Client: The target is bacterial 50S ribosomal protein L17: MRHQKNRLLKIDTGAKKKAVYLRVLLTNLVQHGKLTTTQKRGKVVKSEIDHFFSKLLEITARFADEKDARRECIRYITSIIYGDEGKKVIDILLPKYVQEGRKTGFVALYNLGFRTGDAAPKVLLKLL

The starting minibinder is: SPIYFIAFLLMDNKKDKRIFKKLKKKGDKKEIKRFAIKVLKRKIKRLKKKGKNKELYKIAKNALKKLKQ

Here is the predicted structure of the unmutated complex.
């Protein structure tokens, strides 16, 4: 919060655990197409997913050879998305976004409000 | 080409990928298009038979429509 610019999610001693947790959230969003989480986490996940797909589309545009483009996309996907869920990205989501000509806005964020008095506000993320 | 990238991603068969790469190397635009259409028709038929992957079915049909325009 203070002067931690884009590093609100990084903690000095817990940085590796926080990165793993972020990847778990990203993987769940990809797997299920939706994610309910706190507003703070949701905004970060939205930013990370938008960057993730923008990078994939950049890779797709950079390579003239379809095989090379696919290889580099898979390499990038596996560095972020856990397990077999990366197959959904390469087989379904990426072809969808390429076909749509989509360049931004890969996820919608819906405010769900407060459920308890001192609980953090909740959001719903949906892949578009 | 976005449409041929989509067609390539939809190829489940290593043989189809090898043929497509060979055609792309030769630069025979008519045969590349004909082969991509063949692959997409086969994929659509299989997806329709299984009844799952509704999104992928739409993607394949849209790609085929654009190739045949």

Consultant: The structures and binding effects here are all model predictions, so experiments might show something different.

Client: What does K41R, in the binder's third helix, do?

Consultant: It is predicted to leave binding about the same. Neither lysine nor arginine makes lasting contact with the target here, and the positive charge is conserved. The starting design remains the current lead.

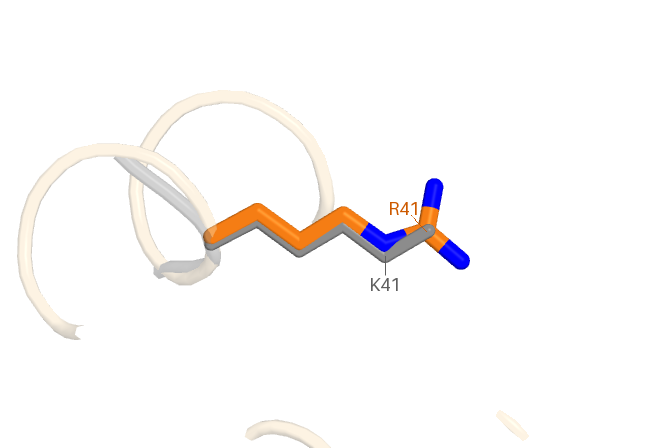
K41R, with the old side chain gray and the new one orange; target residues, otherwise blue, are too distant to be drawn. The close-ups each come from a single predicted structure, whose polar contacts are dashed; the description keeps to bonds found in a majority of the models.

Client: And I6V, in the first helix?

Consultant: This variant is expected to be a stronger binder and becomes the current lead. Isoleucine rests against the target's V98 and Q99; valine keeps both and adds P95. The binder's I59 also gains contact with target I92. Valine is similarly branched and hydrophobic but a carbon smaller, which may let the helices settle closer together.

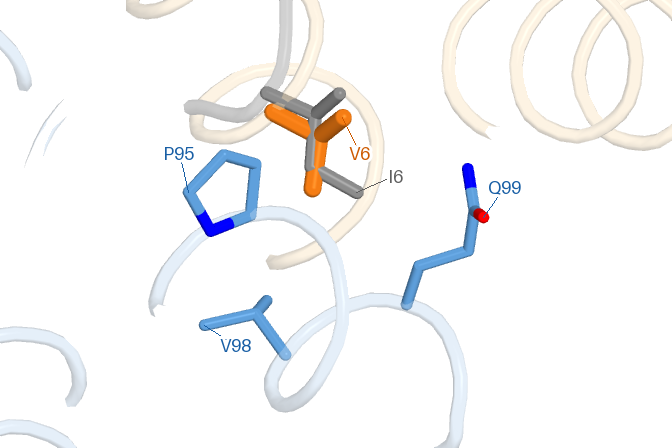
I6V beside target residues P95, V98 and Q99.

Client: What about F8Y, in the same helix?

Consultant: Predicted binding is essentially unchanged, so F8 stays. Either ring lies against the target's E66, K67 and R70. Although charged, these residues have carbon-rich stems that can support a flat ring, and tyrosine's hydroxyl seems to be accommodated without adding much.

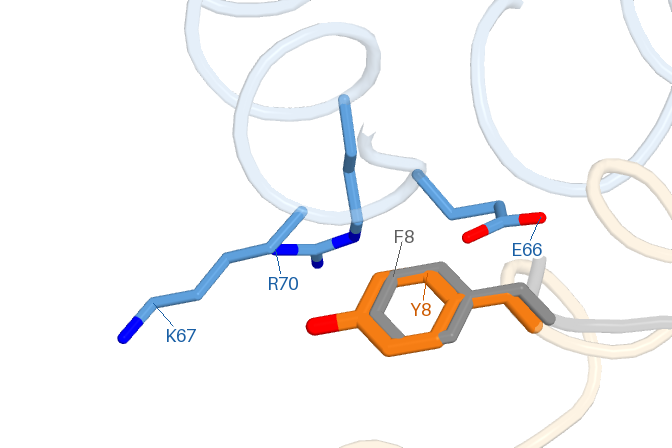
F8Y with target residues E66, K67 and R70.

Client: How does F5W, also in the first helix, fare?

Consultant: It is predicted to diminish binding sharply. The binder's F5 nestles among the target's T60, E66, A69, R70, L94 and V98, whereas the tryptophan variant has no reliable placement on the target. The double ring is probably too bulky for that enclosed space. F5 is kept.

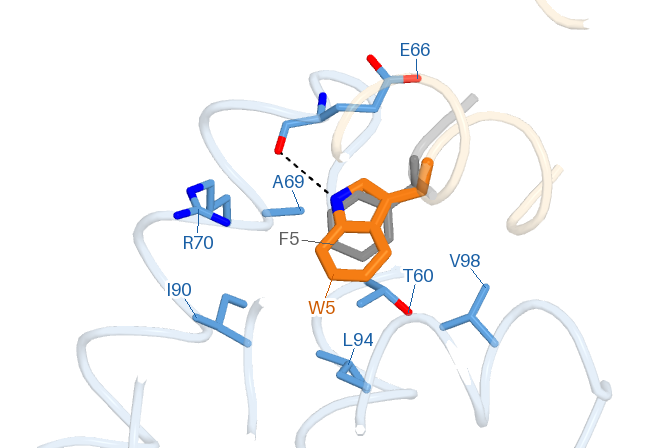
F5W amid target residues including T60, E66, A69, R70, L94 and V98.

Client: What happens with L56K/I59S, in the fourth helix?

Consultant: The variant is expected to be a weaker binder and is set aside. L56 only grazes the target's D91 and I92, while lysine leans on D91. Serine at 59 keeps the backbone hydrogen bond to target Q99 but gives up isoleucine's packing against I92 and K96. Elsewhere, binder A63 gains a backbone hydrogen bond to Q99, and binder E55 loses its salt bridge to K96. The lost packing and salt bridge could explain the decline, but the mutations' effects cannot be separated.

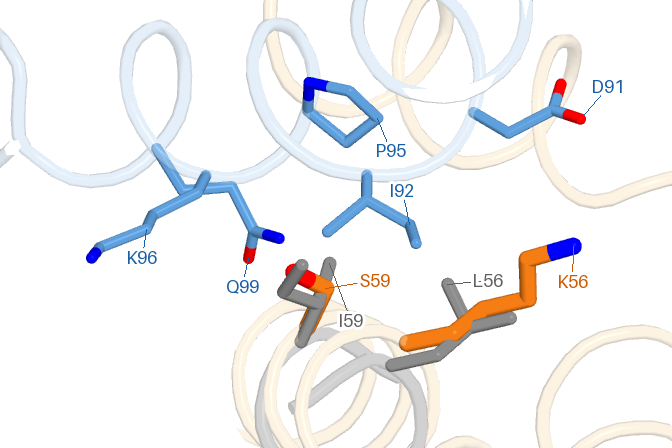
L56K/I59S near target residues D91, I92, P95, K96 and Q99.

Client: And P2L/F8H, both in the first helix?

Consultant: Together they are predicted to diminish binding greatly, and neither is retained. In the current lead, P2 just brushes target V98, while F8 covers target E66, K67 and R70. The variant yields no trustworthy bound arrangement. Histidine's smaller, more polar ring may cover that surface poorly, though replacing proline could also alter the start of the helix.

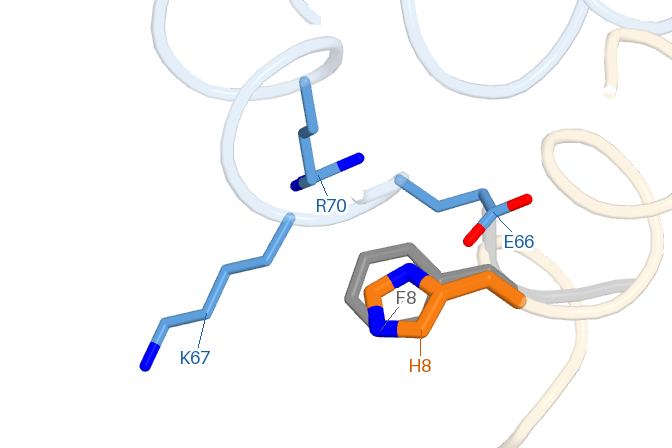
F8H with target residues E66, K67 and R70.

Client: What does V6I/K17E do, across the first and second helices?

Consultant: It is expected to bind about as well as the current lead, which stays. Binder K17 sits near the target's similarly positive R70, and glutamate turns that pairing into a salt bridge. Isoleucine at 6, however, loses the contact with target P95. Binder K21 is no longer near the like charge of target K67, and binder K66 loses a hydrogen bond to the target's Q99 backbone. Better charge pairing may be offsetting a poorer fit at 6.

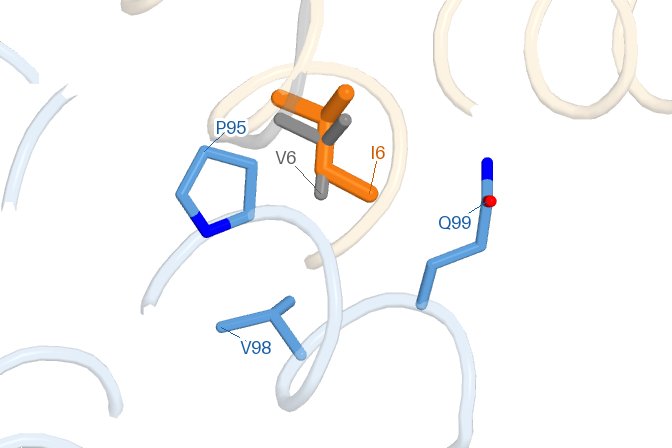
V6I beside target residues P95, V98 and Q99.

Client: How about V6H?

Consultant: A much weaker binder is expected, so valine stays. It fits against the target's P95, V98 and Q99, while the histidine variant cannot be placed with confidence. A larger, polar ring plausibly suits this close, mostly nonpolar contact badly.

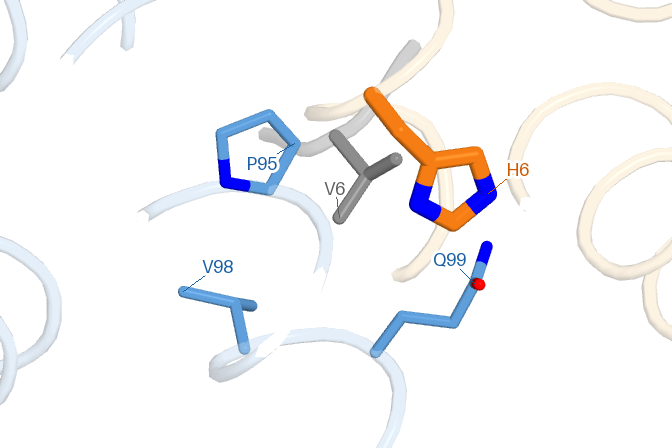
V6H, laid onto the earlier design's pose, with target residues P95, V98 and Q99.

Client: And F5Y?

Consultant: This mutation is predicted to diminish binding severely and is dropped. Phenylalanine's fit among target residues such as A69 and L94 gives way to an uncertain binding arrangement. Tyrosine adds only a hydroxyl, but burying one without a partner is costly. Taken with F5W, this suggests a pocket with little tolerance for extra size or polarity.

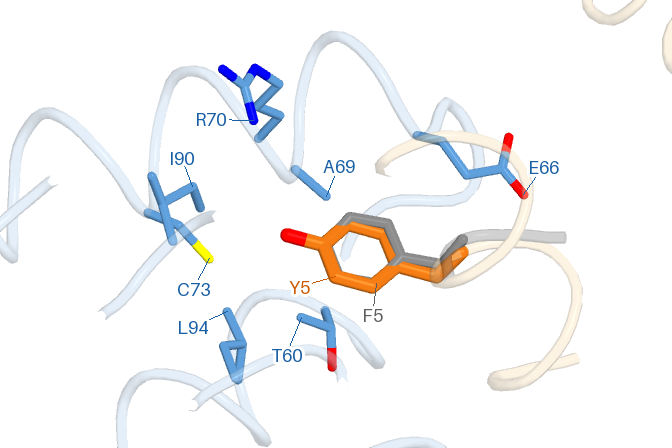
F5Y amid target residues including T60, A69, C73, I90 and L94.

Client: What comes of F8V?

Consultant: The variant is expected to be a far weaker binder, and F8 remains. Without the ring lying across target E66, K67 and R70, no dependable complex emerges. Valine is hydrophobic but probably too short to span that surface.

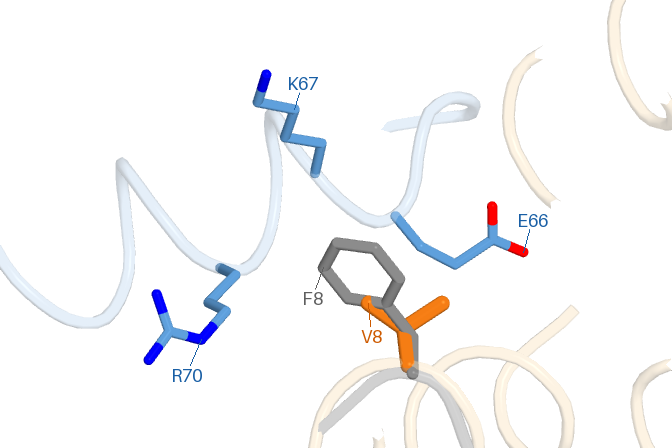
F8V with target residues E66, K67 and R70.

Client: What about F8R?

Consultant: It is predicted to diminish binding steeply, leaving the current lead in place. Arginine touches target E66 but loses the ring's contacts with K67 and R70, whose positive charges may repel it. Neighboring contacts shift too: binder F5 loses target E66, and binder L9 loses R70 and I90. New contacts from the binder's P2, L9 and I59 to the target's A61, D91 and P95, respectively, apparently do not compensate.

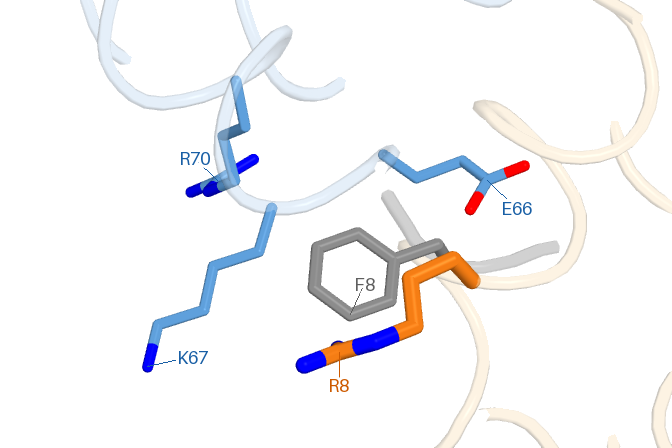
F8R alongside target residues E66, K67 and R70.

Client: And F8N/N62Q, in the first and fourth helices?

Consultant: This pair is expected to make a much weaker binder and is not carried forward. It replaces both the F8 ring and N62, which touches and hydrogen-bonds to target Q99, and the variant's position on the target is unresolved. A small polar residue failing to replace the ring would fit the other results at 8, but N62Q may contribute.

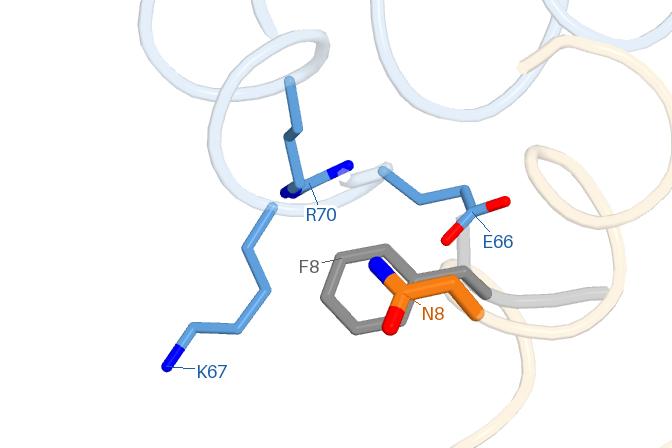
F8N with target residues E66, K67 and R70.

Client: What does K17E do by itself?

Consultant: It is predicted to boost binding, and this variant becomes the current lead. Glutamate again replaces a likely repulsion from target R70 with a salt bridge, and binder K21 is no longer close to target K67. V6 is present this time, supporting the idea that V6I masks the benefit in the paired variant.

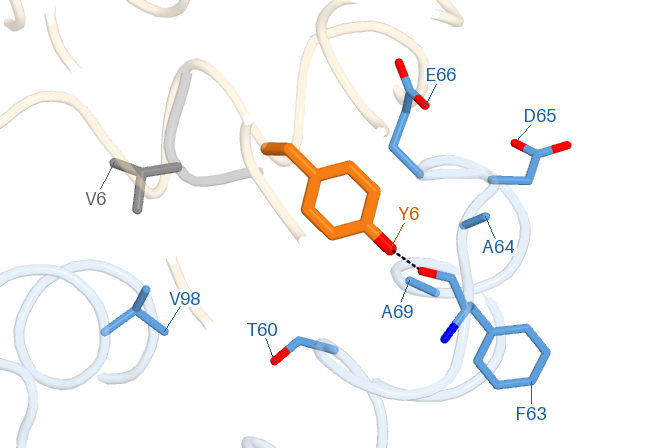
V6Y with target residues T60, F63, A64, D65, E66, A69 and V98.

Client: How does V6Y compare with the lead that precedes K17E?

Consultant: It is expected to be a far weaker binder and is not kept. Valine's contacts with target P95, V98 and Q99 give way to no credible docking arrangement. As with isoleucine and histidine, the side chain is probably larger than this spot prefers. The current lead carries V6 and E17.

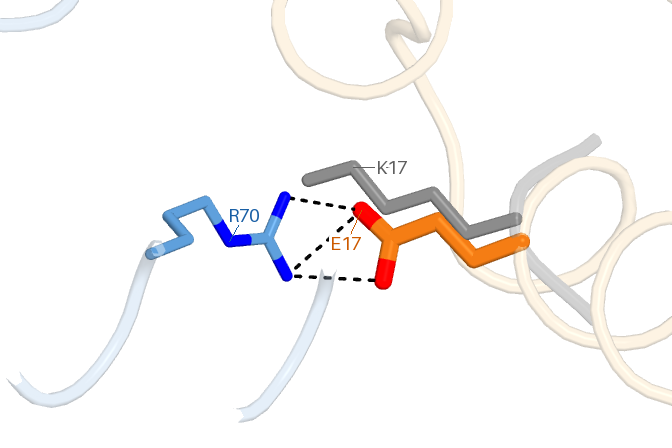
K17E with target residue R70.

Client: How does K21L/L56K fare, in the second and fourth helices?

Consultant: The pair is predicted to boost binding, and both mutations join the current lead. K21 only skims target D65, whereas leucine settles against target K67, presumably along its carbon stem, without bringing a like charge. At 56, lysine keeps leucine's contact with target I92, and binder F5 picks up contact with target R70. The new leucine contact is a plausible cause, but neither mutation appears alone, so the credit belongs to the pair.

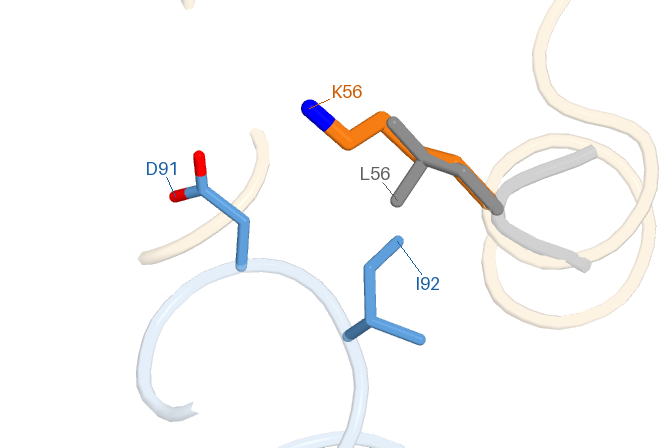
L56K near target residues D91 and I92.

Client: And N13S, in a binder loop?

Consultant: No appreciable change in binding is predicted, so N13 stays. Neither side chain engages the target consistently, which probably explains the indifference.

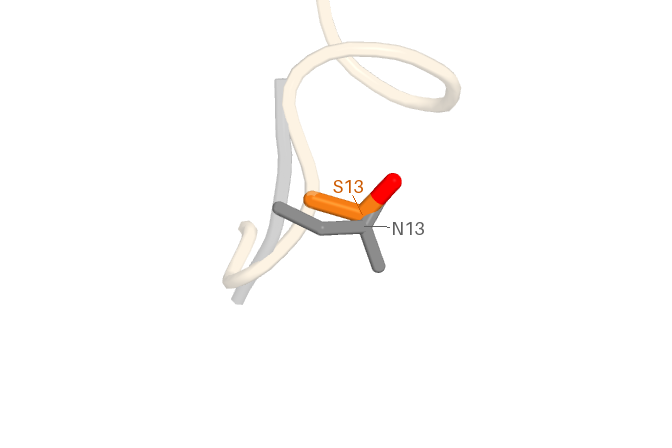
N13S, with no target residue near enough to be drawn.

Client: Which design comes out best overall?

Consultant: The one carrying I6V/K17E/K21L/L56K. It is expected to be a much stronger binder than the starting design, and its interface is modelled with confidence.

Its sequence is: SPIYFVAFLLMDNKKDERIFLKLKKKGDKKEIKRFAIKVLKRKIKRLKKKGKNKEKYKIAKNALKKLKQ

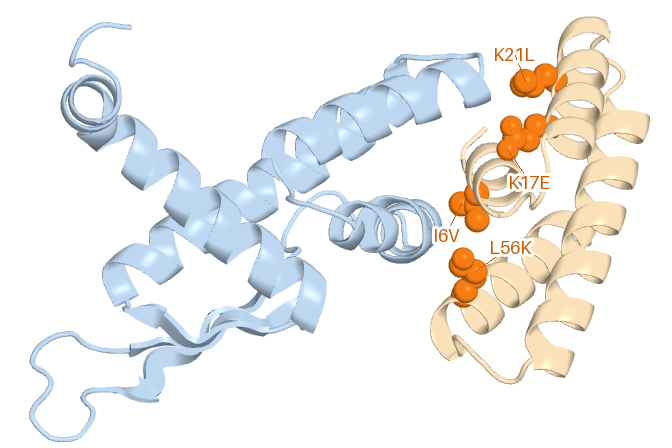
The whole final complex, with the target pale blue, the binder pale orange and the side chains of I6V/K17E/K21L/L56K as orange spheres.

Client: What does this target want from a binder?

Consultant: The predictions favor a closely fitted hydrophobic face on the binder's first helix: phenylalanine at 5, small valine at 6, and phenylalanine or tyrosine at 8, with L9 lying against target R70, I90 and P95. On the fourth helix, they support keeping I59 against target I92, P95 and K96, though that evidence comes from a paired mutation.

Around this core they favor complementary charges, especially glutamate at 17 facing target R70. The modelled interface also pairs binder K24 with target E66 and binder E55 with target K96, and L21 with K56 is favored as a combination. The predictions argue against enlarging 5 or 6, placing a small or positive side chain at 8, and setting a positive charge beside the target's R70.